The target is a DUF3617 domain-containing protein from Sphingomonas, possibly just one domain of it.

Target sequence: MNRLLAAAPLLLVLPAATSSLPIQPGKWQSIVTITDMQSPRMPRGVGAAMRAHPTTVTACVTAVQAANGPRAVLQGSNGKCRYTSFNATGGRLSSVMVCAFASGTMTVTSNGGYTATTMDVSGSSVSTGRMQMTSKTHTSARRLGGC

Starting minibinder: EEEEFDFELTAEEIDDDKKFKKKIKKLTKKFGLPFNDQFVKAAKDVFKEVIKEEEDGDSVHFTVPKDDFDPEFFLKFFGYSMIIYFLIFFIRRP

Predicted structure:
């Protein structure tokens, strides 16, 4: 007579994905464009001059930095800026950064997408105080290879 | 804290490629910025537009508050042209 002693269920409680997806370490190239700039004191034609000069930079992202996901590429302050929110899940990115400069407060809002090797982010910023301005930016980034 | 860096750039210097590059090289050396053609070209076009609207139209002067100047942040999120325009915010006030 076979008794109904079911094999103990193997309960695998998988942790939910809760943090940024990692990016691949290596040499990353970013192209940053100011697509709109407005300021009460801005000379005529400066906005067009800025739009005409996208910036291409390269940098090495270390394995430690890459484990923190796209935040590692978007961090670059000397302690004046902090994220008040940062969400990077499912290949989508949204964030708010606040910078406390002596001349005023700048808030940078970012939205976009990323993969282990690419990033495409639209940003907007508002600065108050002495440096009054608003801007819109676009960043396209990709991994080129090893450093 | 604030560090003063007196920098003057005239309309004649903007139009002279050799003089302009020399002045921009001093600027990049002072602030640890990369000296390259991207920065020079962006700086030239921004300064040209700024000087058109100066009261006398012939020079630009600025000082740089050390505490607010974070070139890595500005380069990463805005690019080279923003670094130049950031400096201009601080020279238009005595």
């Amino acid at each position: 007579m076979n008794r109904l002693l079911a094999a103990a269920p193997l309960l695998l409680v998988l942790p939910a994905a809760t943090s940024s997806l990692p990016i691949q370490p290596g040499k990353w190239q970013s192209i940053v464009t100011i697509t709109d700039m407005q300021s009460p004191r801005m000379p005529r034609g400066v906005g067009a001059a800025m739009r005409a000069h996208p910036t291409t930079v390269t940098a090495c992202v270390t394995a430690v930095q890459a484990a923190n996901g796209p935040r590692a590429v978007l961090q670059g302050s000397n302690g004046k800026c902090r994220y008040t929110s940062f969400n990077a899940t499912g290949g989508r990115l949204s964030s708010v950064m606040v910078c406390a400069f002596a001349s005023g407060t700048m808030t940078v809002t970012s939205n976009g997408g990323y993969t282990a090797t690419t990033m495409d982010v639209s940003g907007s910023s508002v600065s108050t105080g002495r440096m009054q301005m608003t801007s819109k930016t676009h960043t396209s980034a990709r991994r080129l290879g090893g450093c | 804290e604030e560090e003063e860096f007196d920098f003057e750039l005239t309309a004649e210097e903007i139009d002279d490629d050799k003089k302009f590059k020399k002045k921009i090289k001093k600027l990049t050396k002072k602030f640890g910025l990369p000296f390259n053609d991207q920065f020079v070209k962006a700086a030239k076009d921004v300064f040209k537009e700024v000087i058109k609207e100066e009261e006398d139209g012939d020079s630009v002067h600025f000082t740089v508050p050390k505490d607010d100047f974070d070139p890595e942040f500005f380069l990463k999120f805005f690019g080279y042209s923003m670094i130049i325009y950031f400096l201009i915010f601080f020279i238009r006030r005595p």

All structures and changes in binding described here come from computation, not from laboratory measurement.

## Variant 1

The first variant combines Phe74Met in binder helix 4 with Tyr80Arg in helix 5. Phe74 rests against target Phe101, while Tyr80 lies along target Thr55, hydrogen-bonding to it through its own backbone.

Predicted affinity decreases sharply, so the starting sequence remains the working design. Met74 finds no steady partner, though Arg80 keeps Thr55 and adds a hydrogen bond to target Pro54's backbone. Losing either aromatic ring could be responsible.

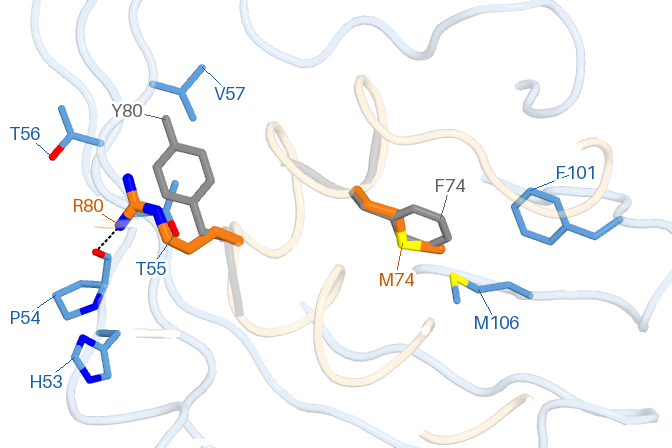
Tyr80Arg and Phe74Met near target Thr55 and Phe101, with old side chains gray, new ones orange and target residues blue. Each close-up shows one of several predicted models, with close polar atoms joined by dashes; some don't hold up in repeat predictions, and the text doesn't count them.

## Variant 2

Val46Phe changes a helix 3 residue that grazes target Val46 and Ala49. Lys76Gly removes a helix 4 side chain that touches target Leu74 and hydrogen-bonds to the neighboring backbone.

Computed binding goes down steeply. The complex cannot be placed reliably, so its contacts are unknown. Glycine may destabilize the helix, or phenylalanine may crowd the interface.

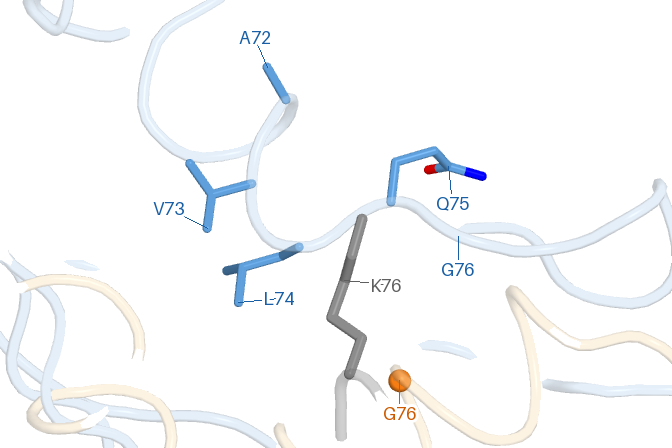
Lys76Gly near target Val73, Leu74 and Gln75, with the variant overlaid on the earlier pose.

## Variant 3

Phe73Met alters helix 4 where it meets a hydrophobic patch of target Cys81, Met97, Cys99, Phe101 and Met106. Phe86Leu, in helix 5, replaces a ring touching target Met131.

Predicted affinity is essentially unchanged, and neither substitution is kept. Met73 retains Cys81 and Met97, while Leu86 shifts to target Met133. Both remain hydrophobic, which probably explains the tolerance.

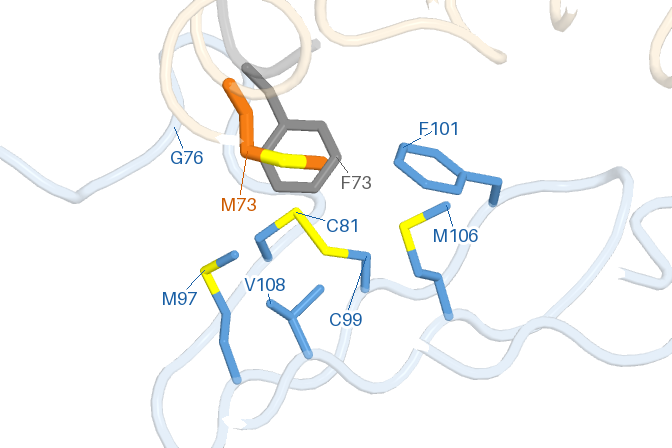
Phe73Met beside target Cys81, Met97 and Phe101.

## Variant 4

Gln38Glu adds a charge in helix 3, where glutamine hydrogen-bonds to target Thr56's backbone. Phe78Trp enlarges a helix 4 ring lying against target Met106, Ser125 and Thr137.

The pair is expected to reduce affinity. Glu38 keeps its bond, and Trp78 additionally reaches target Ile34, Val108 and Ser135. However, binder Phe73 loses Phe101 and Met106, so the larger ring may displace its neighbor. The new charge may also carry a cost.

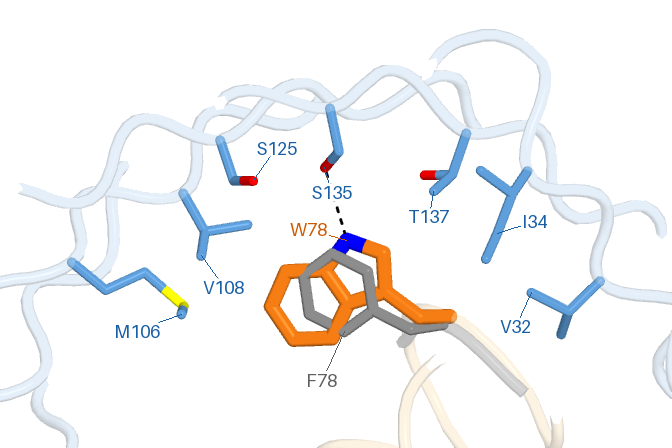
Phe78Trp among target Ile34, Met106 and Ser135.

## Variant 5

Asp45Leu replaces a helix 3 residue hydrogen-bonded to target His53, and Tyr80Val shortens the side chain along target Thr55.

This variant is far inferior by the score. Leu45 touches His53 but cannot hydrogen-bond through its side chain. Val80 keeps the Thr55 contacts, although valine suits helices poorly. The lost bond, the lost ring or both may matter.

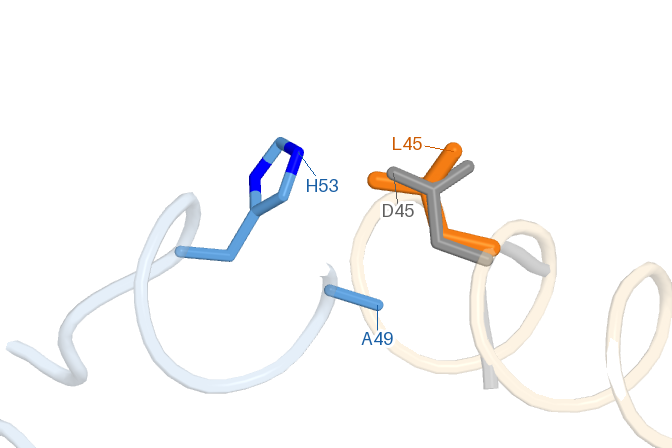
Asp45Leu beside target Ala49 and His53.

## Variant 6

Ala42Gln lengthens a helix 3 residue touching target His53. Tyr85Phe removes the hydroxyl from a helix 5 ring set against target Met42, Val46 and Met50.

Computed binding goes down. Phe85 keeps the same partners and Gln42 gains hydrogen bonds to target His53 and Thr55, so the contacts offer no clear explanation. Perhaps those bonds do not repay stripping water from the amide.

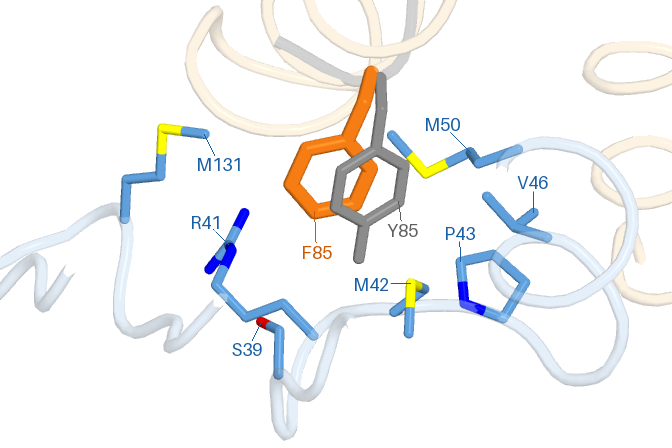
Tyr85Phe near target Met42, Val46 and Met50.

## Variant 7

Both Glu72Lys and Leu75Ile fall in helix 4. Glu72 only brushes target Gly76, and Leu75 contacts target Val57.

Computed binding holds level, and the working design stays. Lys72 has no lasting partner, while Ile75 lightly touches target Val32 and Val57. Position 72 seems peripheral enough to accept a charge reversal.

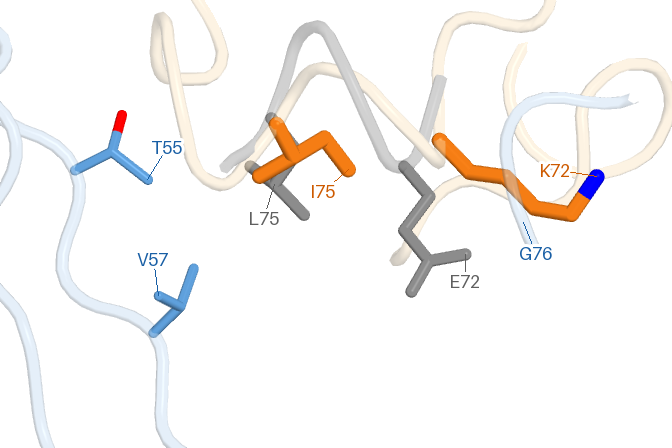
Leu75Ile and Glu72Lys near target Val57 and Gly76.

## Variant 8

Tyr85Phe returns with Phe89Met, also in helix 5. Tyr85 sits against target Met42, Val46 and Met50, and Phe89 against target Met131.

The variant is comparable by the score and is not adopted. Phe85 leaves Val46 but gains target Met37, Ser39 and Met133, while Met89 moves to target Arg41. These shifts may offset each other, and the tyrosine hydroxyl appears dispensable.

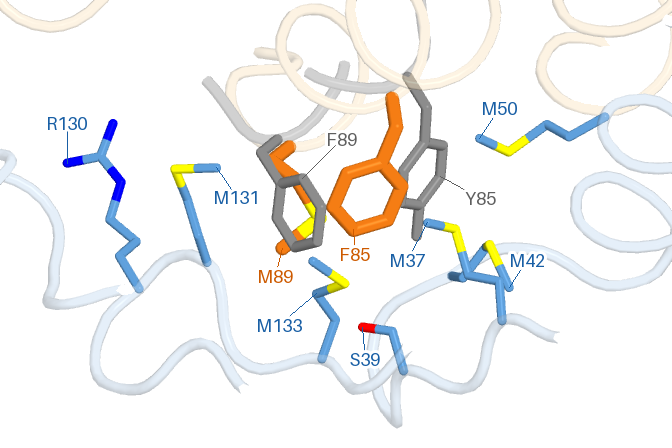
Tyr85Phe and Phe89Met near target Met37, Met131 and Met133.

## Variant 9

Asp45Asn neutralizes the hydrogen-bonding partner of target His53. Asp67Ala removes a charge from the binder loop before helix 4, in faint contact with target Lys80.

Predicted affinity decreases. Asn45 still bonds to His53, whereas Ala67 makes no stable contact. Asparagine may be a weaker partner for histidine, or the loop may need a polar residue near Lys80.

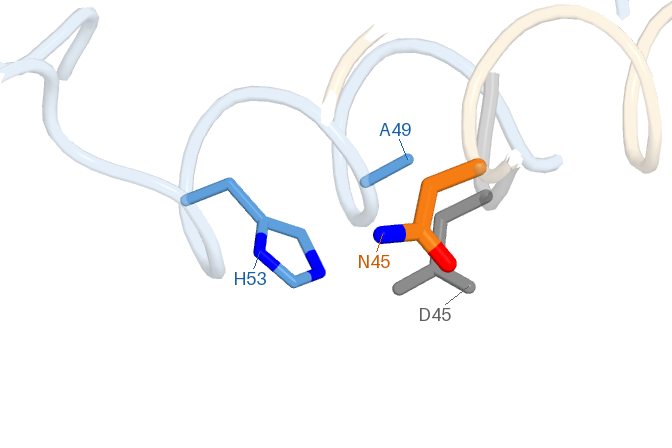
Asp45Asn beside target Ala49 and His53.

## Variant 10

Ala42Pro changes the helix 3 residue against target His53, and Asp67Asn the loop residue skimming target Lys80.

No appreciable change in affinity is expected, and neither is retained. Pro42 still touches His53, and Asn67 hydrogen-bonds to Lys80 through its own backbone. A charge at 67 therefore seems unnecessary, and proline is tolerated despite its tendency to disrupt helices.

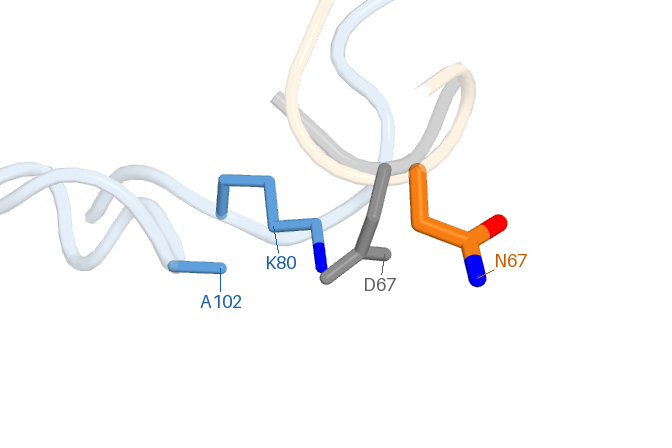
Asp67Asn near target Lys80 and Ala102.

## Variant 11

Asp68Glu extends a binder loop residue that touches target Phe101 and hydrogen-bonds to Ala102 and Ser103. Alongside it, Tyr85Phe again alters the ring against target Met42, Val46 and Met50.

Predicted affinity increases, and this becomes the working design. Glu68 gives up Phe101 but preserves the hydrogen bonds. Phe85 adds target Met37, and binder Phe89 gains a backbone bond to target Arg130. A nonpolar ring plausibly suits these methionines, but Tyr85Phe brought no gain in earlier pairings, so glutamate's longer reach may contribute.

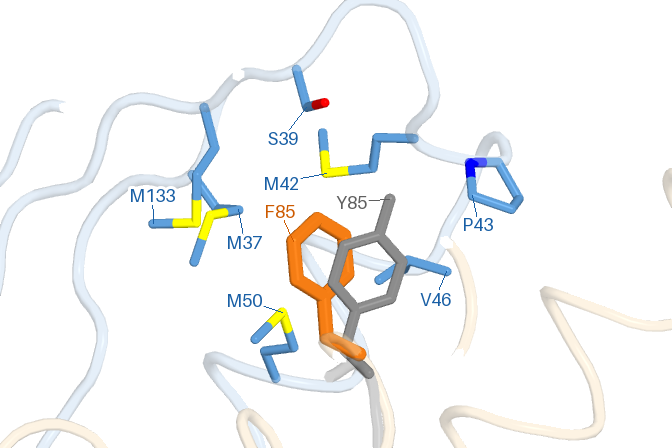
Tyr85Phe among target Met37, Met42, Val46 and Met50.

## Variant 12

Phe73Glu puts a charge where helix 4 meets the hydrophobic patch around target Cys81 and Met97. Ser81Gly removes a helix 5 side chain touching target Met50.

A large reduction in affinity is expected. Glu73 abandons the patch for target Gly76 and Ser77, and Gly81 keeps only slight contacts. Burying a carboxylate is costly, which probably explains the move, and glycine may also loosen helix 5.

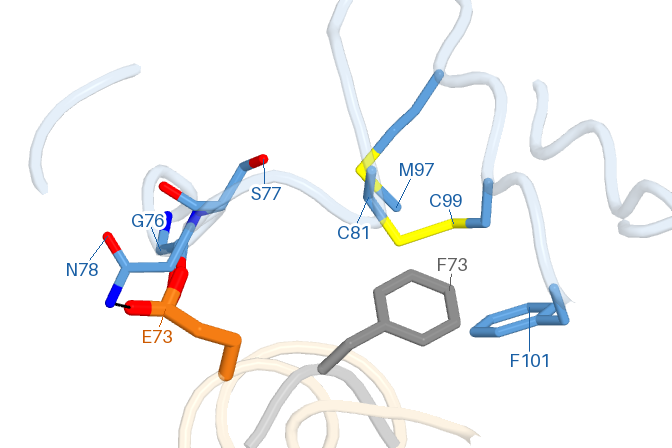
Phe73Glu near target Ser77, Cys81 and Met97.

## Variant 13

Ala42Met lengthens the helix 3 side chain against target His53. Leu75Tyr enlarges a helix 4 residue that now only grazes target Thr55.

The pair is expected to enhance affinity, and both substitutions join the working design. Binder Met42 stays against His53, and Tyr75 reaches target Val57. Elsewhere, binder Ile88 meets target Val46, although binder Glu53 loses its salt bridge to target Arg44. The larger side chains may fill space better, but their contributions cannot be separated.

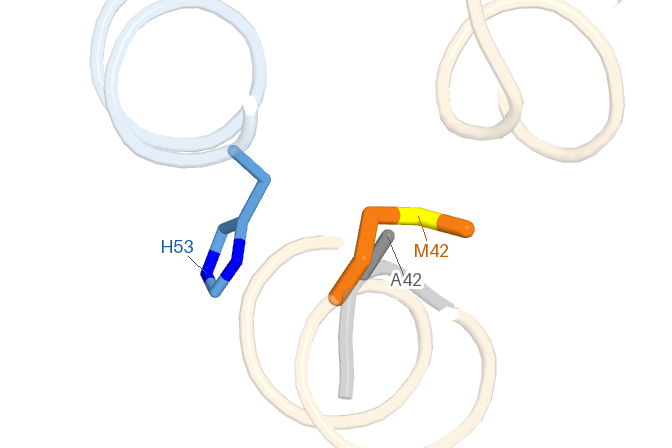
Ala42Met beside target His53.

## Variant 14

Gln38Glu and Phe73Glu add negative charge to helices 3 and 4. Gln38 contacts target Thr55 and the Thr56 backbone, while Phe73 covers target Cys81, Met97, Cys99, Met106 and Val108.

Computed binding goes down. Glu38 loses steady contact, and Glu73 again turns toward target Gly76 and Ser77. Vacating the hydrophobic patch is a likely cost, though both changes could contribute.

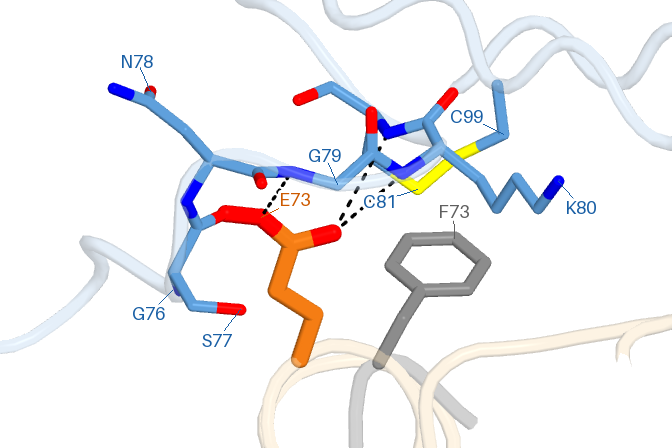
Phe73Glu near target Gly76, Ser77 and Cys81.

## Variant 15

Here Gln38Glu, beside target Thr55 and Thr56, accompanies Phe74Met, which replaces the ring against target Phe101.

The result is inferior by the score. Glu38 keeps the Thr56 backbone bond but loses Thr55, and Met74 again has no stable partner. Methionine apparently cannot reproduce the ring-to-ring contact, although Gln38Glu has also appeared only in weaker-scoring variants.

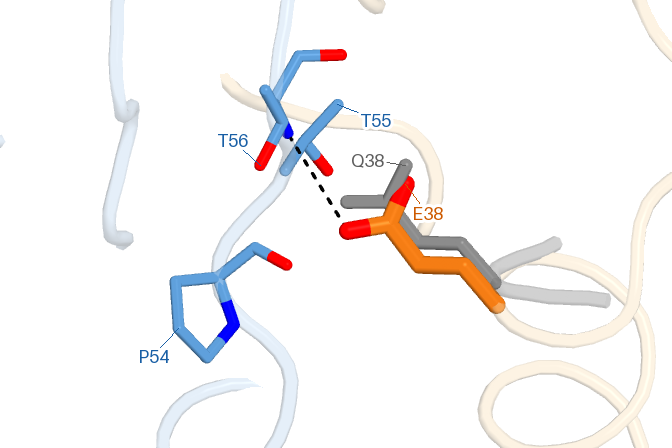
Gln38Glu near target Thr55 and Thr56.

## Variant 16

Tyr80His and Phe89His both change rings in helix 5. Tyr80 lies along target Thr55, while Phe89 touches target Arg41 and Met131 and bonds to Arg130 through its backbone.

Predicted affinity decreases. His80 keeps Thr55 and adds a bond to target His53's backbone, while His89 retains Arg130 and Met131 but loses Arg41. With most contacts preserved, the smaller, more polar rings may simply bury less hydrophobic surface.

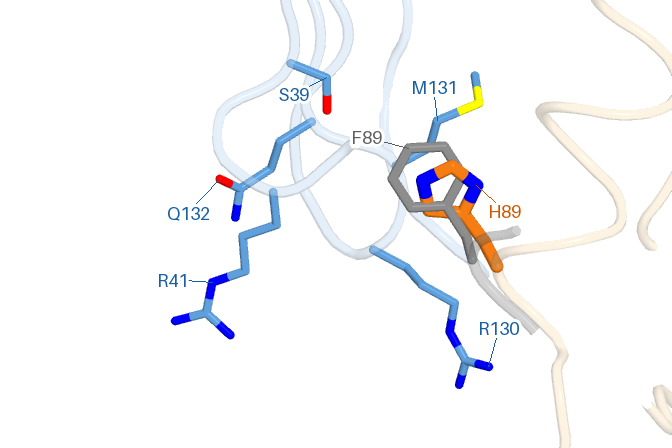
Phe89His near target Arg41, Arg130 and Met131.

## Variant 17

Phe73Glu, at the patch around target Cys81 and Met97, is paired with Lys76Gln. Also in helix 4, Lys76 now just skims target Val32 and Gln75.

Computed binding falls substantially. Gln76 contacts Gln75, but Glu73 moves to target Ser77, Asn78 and Lys80. Glutamate has now left the patch with each different partner substitution, suggesting that polar contacts nearby cannot replace hydrophobic burial.

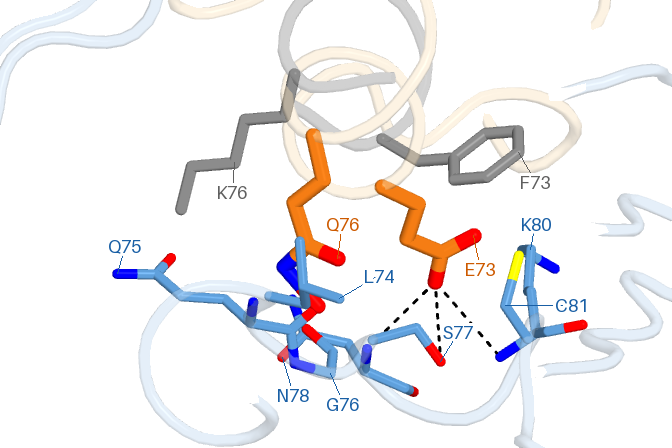
Phe73Glu and Lys76Gln near target Gln75, Ser77 and Lys80.

## Variant 18

Phe73Ile puts a branched side chain at the same helix 4 site. Phe85His changes the helix 5 ring nestled among target Met37, Met42, Met50 and Met133.

This variant is markedly inferior by the score. Ile73 scarcely reaches target Cys81, and His85 loses Met42 and Met50. Isoleucine probably lacks the reach of phenylalanine or methionine, while histidine may be too polar for its surroundings.

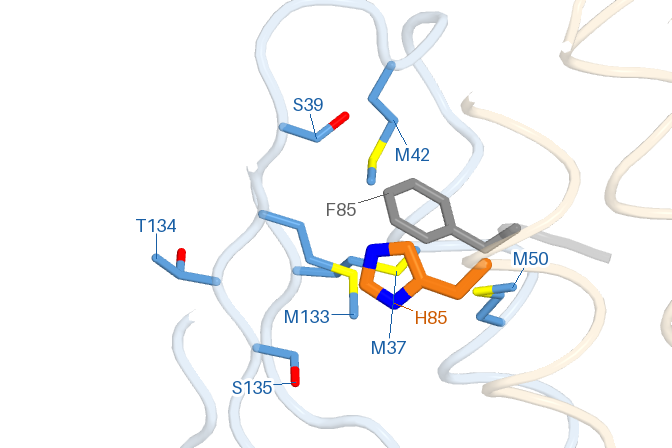
Phe85His among target Met37, Met42, Met50 and Met133.

## What the target favors

The best design overall is variant 13, which carries Ala42Met, Asp68Glu, Leu75Tyr and Tyr85Phe. Its interface is confidently modelled, and its predicted affinity exceeds that of the starting design.

Final sequence: EEEEFDFELTAEEIDDDKKFKKKIKKLTKKFGLPFNDQFVKMAKDVFKEVIKEEEDGDSVHFTVPKDEFDPEFFYKFFGYSMIIFFLIFFIRRP

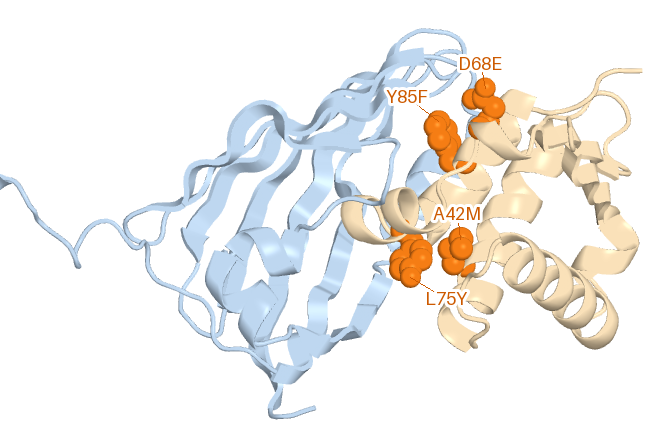
The final complex, with the target pale blue, the binder pale orange and side chains that differ from the start as orange spheres.

The predictions favor a hydrophobic interface carried by binder helices 4 and 5. Position 73 needs a nonpolar side chain long enough to reach target Cys81 and Met97, such as phenylalanine or methionine. Phenylalanine is also favored at 74 against target Phe101, at 78 against target Met106 and at 85 among the target's methionines. Tyrosine suits 75 and 80, near target Val57 and Thr55, and hydrophobic residues suit 86 and 89, near target Met131.

Around this core, the favored binder residues are Gln38 at target Thr56, Met42 and Asp45 at target His53, and Glu68 at target Ser103.

Because substitutions came in pairs, individual assignments remain inferences. The predictions argue most consistently against glutamate at 73 or 38 and against replacing Phe74, Tyr80 or Asp45. They also discourage isoleucine at 73, tryptophan at 78, histidine at 85 or 89, and glycine at 76 or 81. Extra hydrogen bonds generally do not raise predicted affinity when hydrophobic contact is given up.